# Computational notebook: a helical minibinder against a barstar-domain protein

Target, a barstar (barnase inhibitor) domain-containing protein from Comamonadaceae: MSYYTRLELSWDDGDYAAGDMTPEAVLLAARPFVVASDWGVEDVLSDLRESAEGNGLDRQGYNRIVAFDLIELIATVSRAYPDVTFYARGVGEEYFDTWARHFRGGAVLWEFGPFDPD

Starting minibinder, 93 residues: QKVEKLYEKFEKKMSKYDINSPKDRKKMQKEFQKFLKEFLKIALEELEEEEEDEEELYEEMRELFVDMVDEFFDYFLPSDKKRRKSKKKRRKQ

A model of the two together, with the target as the first chain:
Amino acid sequence: MSYYTRLELSWDDGDYAAGDMTPEAVLLAARPFVVASDWGVEDVLSDLRESAEGNGLDRQGYNRIVAFDLIELIATVSRAYPDVTFYARGVGEEYFDTWARHFRGGAVLWEFGPFDPD
Amino acid sequence: QKVEKLYEKFEKKMSKYDINSPKDRKKMQKEFQKFLKEFLKIALEELEEEEEDEEELYEEMRELFVDMVDEFFDYFLPSDKKRRKSKKKRRKQ
């Protein structure tokens, strides 16, 4: 029983004094959270690299990791880089499992979905 | 035609909100969710009338919803200066 999500991650690093935000920095901040979770670390970090490189909506990943958990993962990354605004978009296998979040400093500035399936 | 009227109604409602207002953005999300639910209802009625390639129709409906949500985000998201991948390449024949 599988359930995949396509996740795109992007950012606005205009206020980031350390230079350009990179996928490698995203993975560095995410790793402790992924290790602490009950997930396959190598698979999730590989999926997250694709997401952070702009390829996340072109392929499925994050098997059996629900939208709420992906949102918490990105919030954790956002806390590590408080001067960066992160944009996350997820598309699950079901229509209603489509969502987006903007993050800054670990706080959700803007949210949309997932939708309630009636 | 039902879909066109639904979309026109939705756009008219959305045009009354201020995207820079957090309060209005929450209202915009509720309206968009209502629009998606109504759209899904119409699509299911057409599915009941359609021929039985349900898996392909389901995938086309999902890609349409993804495209609609993606265009909604393009309208509201600040662009990454050098990043936005072309979303128009998601044609499936």

Barstar is best known as the tight natural inhibitor of the ribonuclease barnase. Everything recorded here, structures and outcomes alike, is computed; nothing has been measured at the bench.

The site lies mostly on the target's strands and the loops beside them. It offers aromatic surface (target Y87, Y95, W99, W110, F112, F115), two basic residues (target R6 and R89) and scattered acids (target E8, D12, D116, D118). In the starting model, binder helices 2 and 3 cover it. Binder F73 sits among target R89, W99, A100, W110 and F112, while binder E63 and D70 form salt bridges with target R6 and R89. This design is the first incumbent.

## F32Q, F65Y and V69D

Three substitutions enter helices 2 and 3. In the incumbent, F32 packs against target F112, F65 against target Y95, and V69 against target T98.

Flag on F32Q, F65Y and V69D together: possible affinity loss, of plain size. The incumbent stays. The model no longer places this mutant confidently, so there are no new contacts to read. Two of the substitutions put polar or charged groups where greasy ones were packed, a likely cost, but the shares cannot be separated.

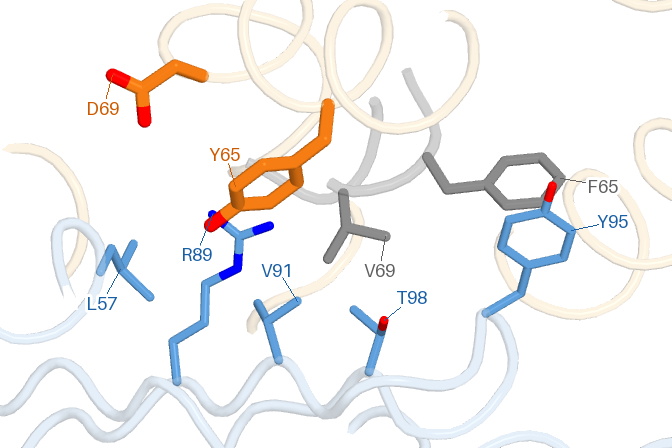
Close-up of F65Y and V69D near target Y95, T98 and R89, with the old side chains gray, the new ones orange and the target's residues blue. In every panel, a dashed line is a polar contact in that particular model; the text goes by what most predictions agree on, which may be fewer bonds.

## F65W

One substitution in helix 3. F65 packs against target Y95.

It seems that F65W, when placed in the incumbent, is favorable to predicted binding, by a plain margin. The mutant becomes the incumbent. W65 now reaches target V91, E93, E94 and Y95. The binder also shifts, and I19 and R25 gain contacts around target W110 and E111, while L36 loses target F115. The larger aromatic surface of tryptophan probably helps.

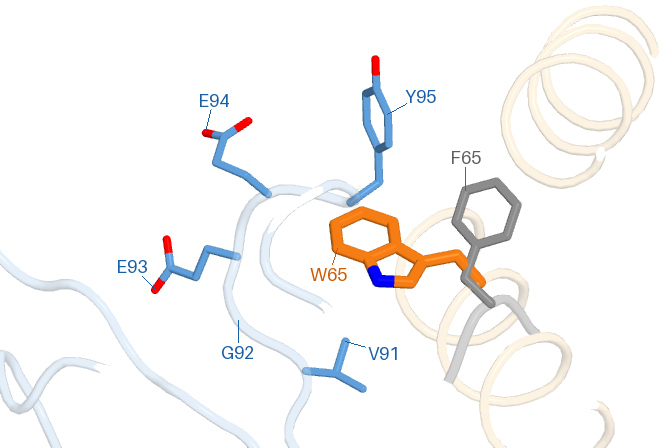
Close-up of F65W beside target V91, E93, E94 and Y95.

## N20V, F73L and L77K

N20, in a loop, only grazes target W110. F73 packs against target R89, T98, W99, A100 and F112, and its backbone hydrogen-bonds to target R89. L77, in the loop after helix 3, packs against target W110.

The binder with N20V, F73L and L77K should bind the target far less avidly than the incumbent, which is kept. Confidence in the modelled placement is lost, and no contact can be traced. Leucine lacks the aromatic ring of F73, and lysine brings charge to a greasy contact; either could contribute.

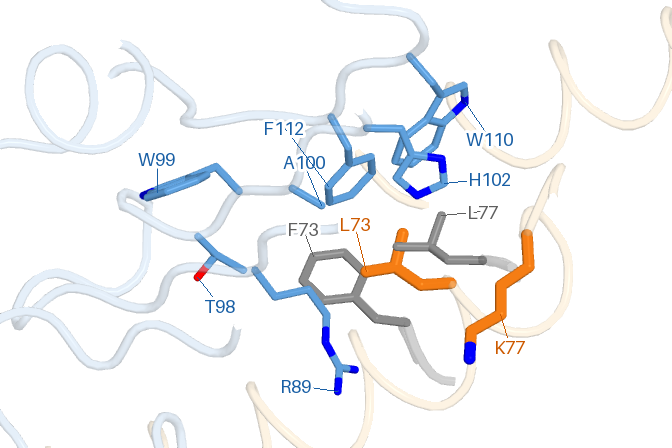
Close-up of F73L and L77K near target R89, W99, W110 and F112.

## K37R

K37, on helix 2, packs against target Y95 and forms a salt bridge with target D118.

Basically, K37R pushes predicted binding nowhere. The incumbent stays. R37 keeps both contacts and adds a hydrogen bond to target Y95. The positive charge facing target D118 is conserved, which probably explains the tie.

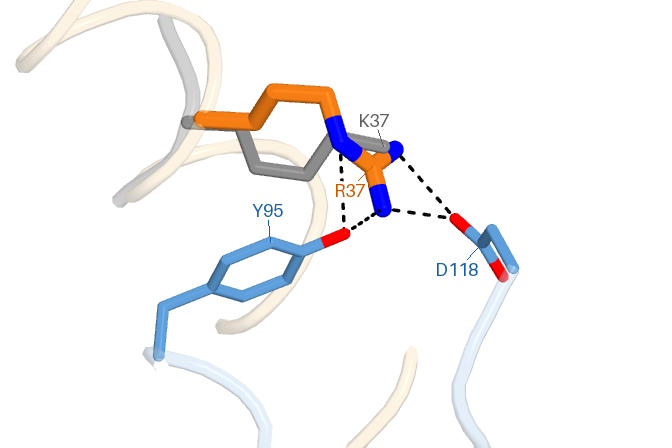
Close-up of K37R with target Y95 and D118.

## R25K, W65V, L77S and P78I

R25 packs against target W110, and its side chain hydrogen-bonds to the backbone of target E111. W65 covers target V91, E93, E94 and Y95. L77 packs against target W110, and P78 against target Y87 and H102.

Flag on R25K, W65V, L77S and P78I: possible affinity loss, again plain in size. The incumbent stays. The binder settles in a different pose, where V65 touches target T98 and the other three new residues hold nothing steadily. Valine offers much less surface than tryptophan, a likely part of the cost, though four changes came together.

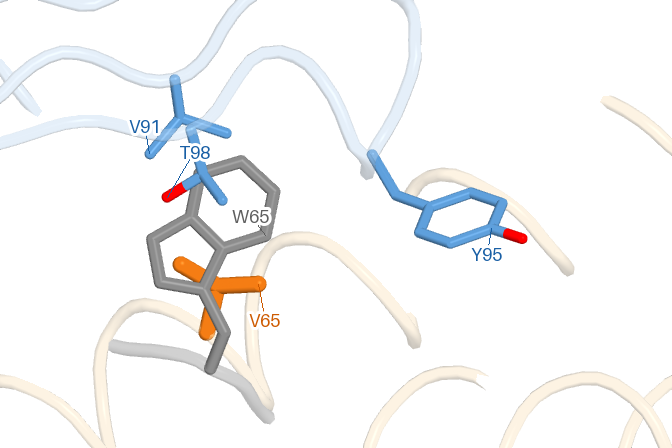
Close-up of W65V near target V91, Y95 and T98.

## M28G, L36D, F72L and R90K

M28 lightly touches target F112, L36 lightly touches target Y95, F72 packs against target F112, and R90 sits at the edge of target D58.

It seems that M28G, L36D, F72L and R90K, placed together in the incumbent, are unfavorable to predicted binding, by a plain margin. The incumbent stays. D36 packs against target Y95 and hydrogen-bonds to the backbone of target F96, yet L72 and K90 have no steady contact, and I19 and R25 lose theirs. The reduced hydrophobic surface at 28 and 72 may outweigh the new hydrogen bond.

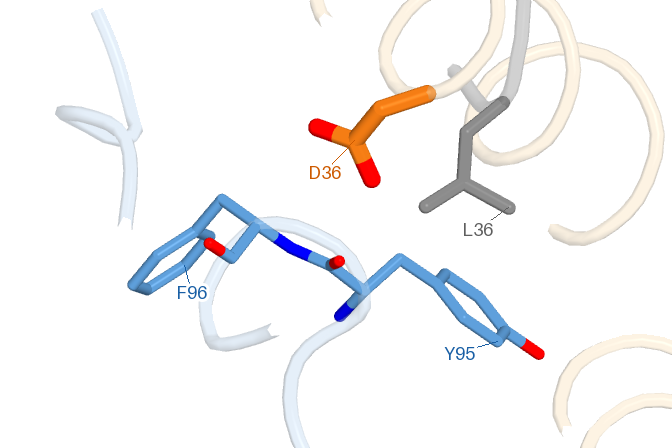
Close-up of L36D with target Y95 and F96.

## R84K

R84, in the C-terminal tail, forms a salt bridge with target E8 but also lies near the like-charged target R89.

The binder with R84K should bind the target about as avidly as the incumbent, which is kept. K84 makes no steady contact. Its neighbor R83 takes over the salt bridge with target E8, a plausible reason for the unchanged prediction.

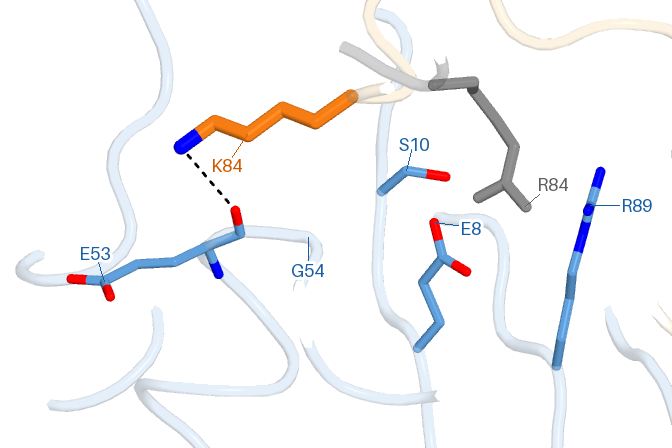
Close-up of R84K near target E8 and R89.

## E11Q

E11, on helix 1, touches nothing on the target.

Basically, E11Q pushes predicted binding upward, by a plain step, and the mutant becomes the incumbent. Q11 has no target contact either. The binder shifts: L36 gains target F96, F39 gains target Y95, and W65 hydrogen-bonds to target T98, while I19 and R25 let go of target W110. The contacts do not explain how a remote substitution brings this about.

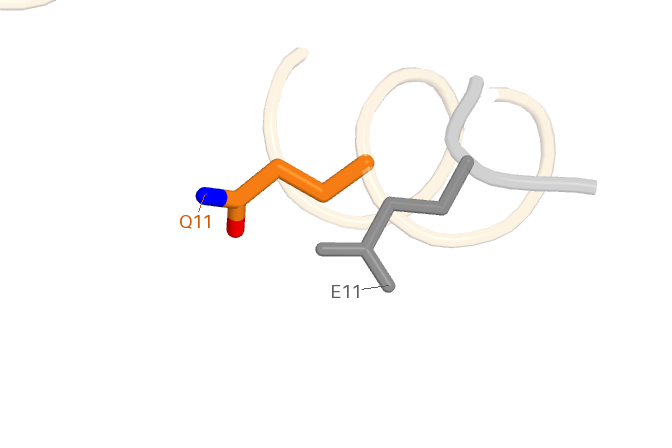
Close-up of E11Q, with no target residue close enough to be drawn.

## K82L

K82, in the tail, has no steady target contact.

Flag on K82L: possible no-op for affinity. The incumbent stays. L82 is equally free of the target, which fits a position that contributes little directly.

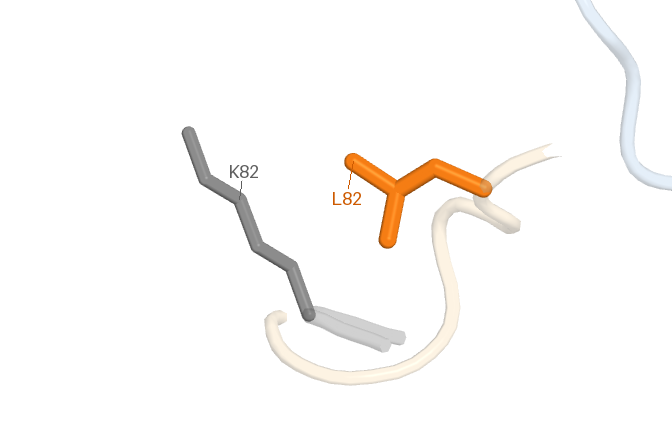
Close-up of K82L, with no target residue close enough to be drawn.

## W65F

W65 packs against target Y95 and T98 and hydrogen-bonds to target T98.

It seems that W65F, when placed in the incumbent, is strongly unfavorable to predicted binding. The incumbent stays. F65 only grazes target Y95 and T98, and the shifted binder loses the D70 backbone hydrogen bond to target R89 along with the L77 and P78 contacts to target Y87. Phenylalanine is smaller and its side chain cannot hydrogen-bond, a likely source of the loss.

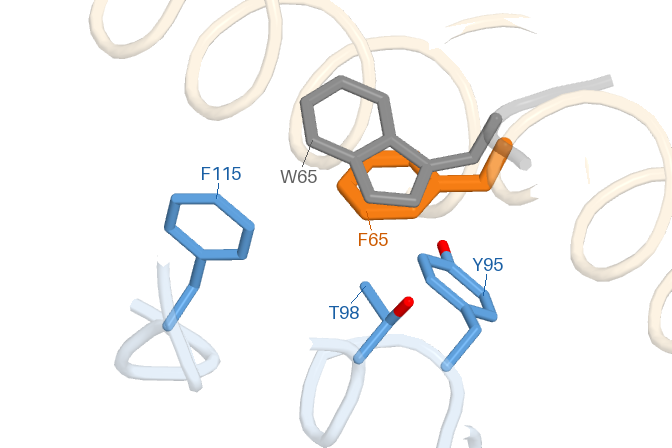
Close-up of W65F near target Y95, T98 and F115.

## I19P, R62F, R83F and S86K

R62, on helix 3, lies near the like-charged target R6, hydrogen-bonds to the backbone of target G92, and packs against target E93 and Y95. R83 just reaches target S10. I19 and S86 touch nothing steadily.

The binder with I19P, R62F, R83F and S86K should bind the target more avidly than the incumbent, by a plain margin, and takes its place. F62 packs against target R6, V91, E93 and Y95, and the backbone of P19 hydrogen-bonds to target W110. F83 and K86 have no steady contact. Elsewhere, Q29 and Q33 gain hydrogen bonds to the backbone of target G113 and D116. Replacing a like charge near target R6 with an aromatic ring may help, but no single substitution is isolated.

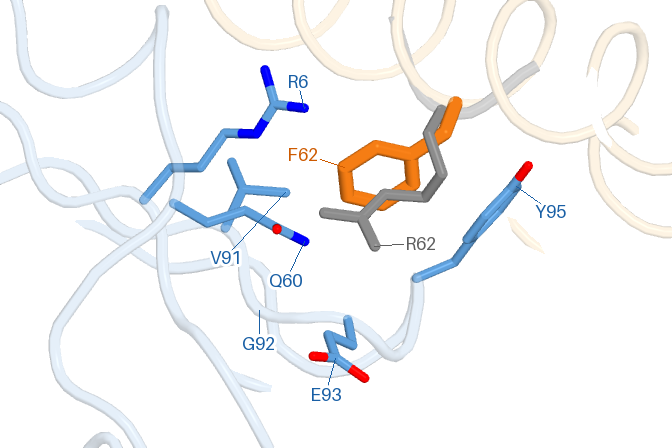
Close-up of R62F near target R6, V91, E93 and Y95.

## M28W, F62E and F73D

M28 grazes target F112, F62 packs against target R6, V91, E93 and Y95, and F73 sits among target R89, T98, W99, A100 and F112.

Basically, M28W, F62E and F73D together push predicted binding sharply downward. The incumbent stays. W28 packs against target F112, E62 forms a salt bridge with target R6, and D73 forms one with target R89. The binder shifts, and Q29 and Q33 lose their hydrogen bonds to the target backbone. A charge at 73, among aromatic target residues, is a likely burden that the new salt bridges do not repay.

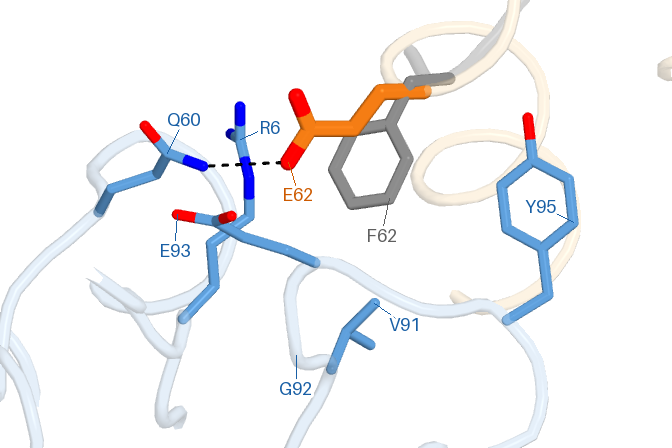
Close-up of F62E near target R6, Q60, E93 and Y95.

## W65F, now beside F62

The substitution returns in a changed background. W65 packs against target Y95 and hydrogen-bonds to target T98.

Flag on W65F: possible no-op for affinity this time. The incumbent stays. F65 keeps target Y95 but loses the hydrogen bond; L36 gains target F115, and K82 gains a salt bridge with target D13. Retained aromatic packing may be enough in this background.

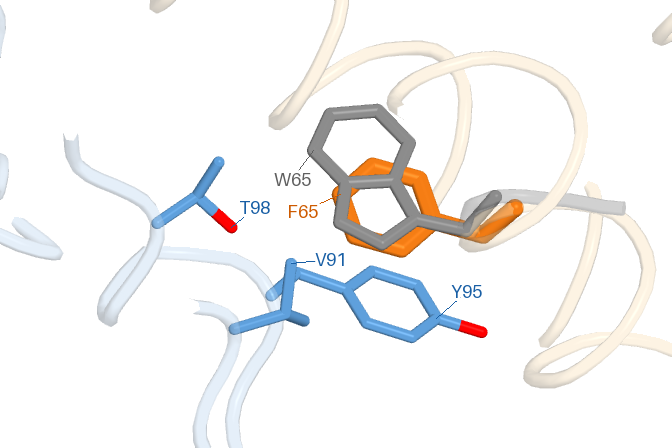
Close-up of W65F near target V91, Y95 and T98.

## L77M, P78W and R84K

L77 packs against target W110 and F112, P78 against target H102 and W110, and R84 forms a salt bridge with target D13.

It seems that L77M, P78W and R84K, placed together in the incumbent, are unfavorable to predicted binding, by a plain margin. The incumbent stays. M77 keeps only target W110, W78 moves to target Y87 and R89, and K84 holds nothing steadily. Lost contacts with target F112 and D13 may matter, but the shares are unresolved.

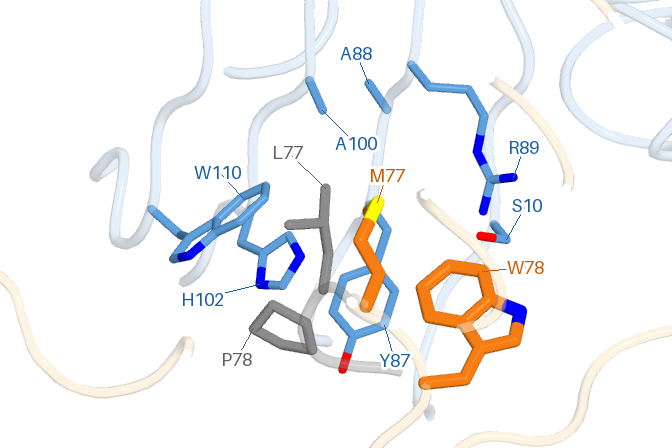
Close-up of L77M and P78W near target Y87, R89, H102 and W110.

## R25N, Q33K and F76T

R25 packs against target W110. Q33 packs against target F115 and hydrogen-bonds to the backbone of target D116. F76 has no steady target contact.

The binder with R25N, Q33K and F76T should bind the target more avidly than the incumbent, by a plain margin, and replaces it. N25 hydrogen-bonds to the backbone of target E111, K33 keeps both contacts of Q33, and T76 packs against target W110. R90 loses target L57 and D58. A positive charge at 33 may suit the nearby target acids, though the gain belongs to the set.

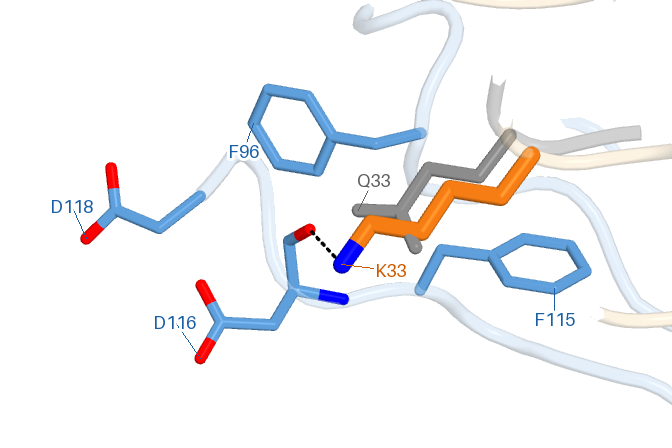
Close-up of Q33K near target F115, D116 and D118.

## A43E

A43, on helix 2, lightly touches target Y95.

Basically, A43E pushes predicted binding sharply downward. The incumbent stays. E43 has no steady contact, the binder shifts, and P19 and N25 lose their hydrogen bonds to the target. A larger, charged side chain probably fits poorly beside target Y95.

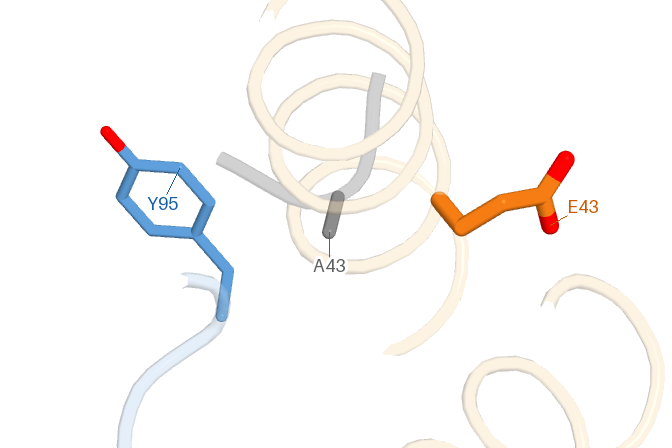
Close-up of A43E near target Y95.

## The final design

The mutant with N25, K33 and T76 remains the incumbent and is the overall best, predicted to bind far better than the starting design.

Final sequence: QKVEKLYEKFQKKMSKYDPNSPKDNKKMQKEFKKFLKEFLKIALEELEEEEEDEEELYEEMFELWVDMVDEFFDYTLPSDKKFRKKKKKRRKQ

Relative to the start it carries I19P, R25N, Q33K, F76T, R62F, F65W, E11Q, R83F and S86K. Its modelled interface is confident.

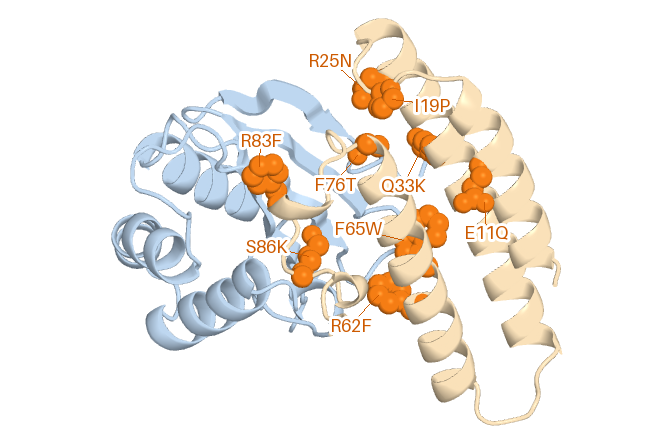
The whole final complex, target pale blue and binder pale orange, with the side chains that differ from the start as orange spheres.

## What this target wants from a binder

The predictions favor a hydrophobic, largely aromatic center. Binder F73 lies among target R89, T98, W99, A100, W110 and F112; leucine and aspartate there both appear in sets that fall far behind. F32, M28, F72 and V69 extend this greasy surface toward target T98 and F112, and the sets that alter them also lose, though none isolates one position.

At 65, a large aromatic is favored against target Y95. Tryptophan beats phenylalanine clearly in one background and only ties with it once F62 and its companions are present. At 62, phenylalanine arrives in a winning set and glutamate in a losing one, despite a salt bridge with target R6.

Around the center, charge should complement the target: acids at 63 and 70 face target R6 and R89, and a base at 37, lysine or arginine, suits target D118. N25, Q29 and K33 offer side-chain hydrogen bonds to the target backbone from E111 to D116.

The predictions advise against a bulky charge at 43, and suggest caution with polar or charged groups in the greasy center and with changes at L77 and P78, where every set tried loses. K82L and R84K, tested alone, change little. The gain from E11Q, far from the target, is a reminder that contacts do not explain everything.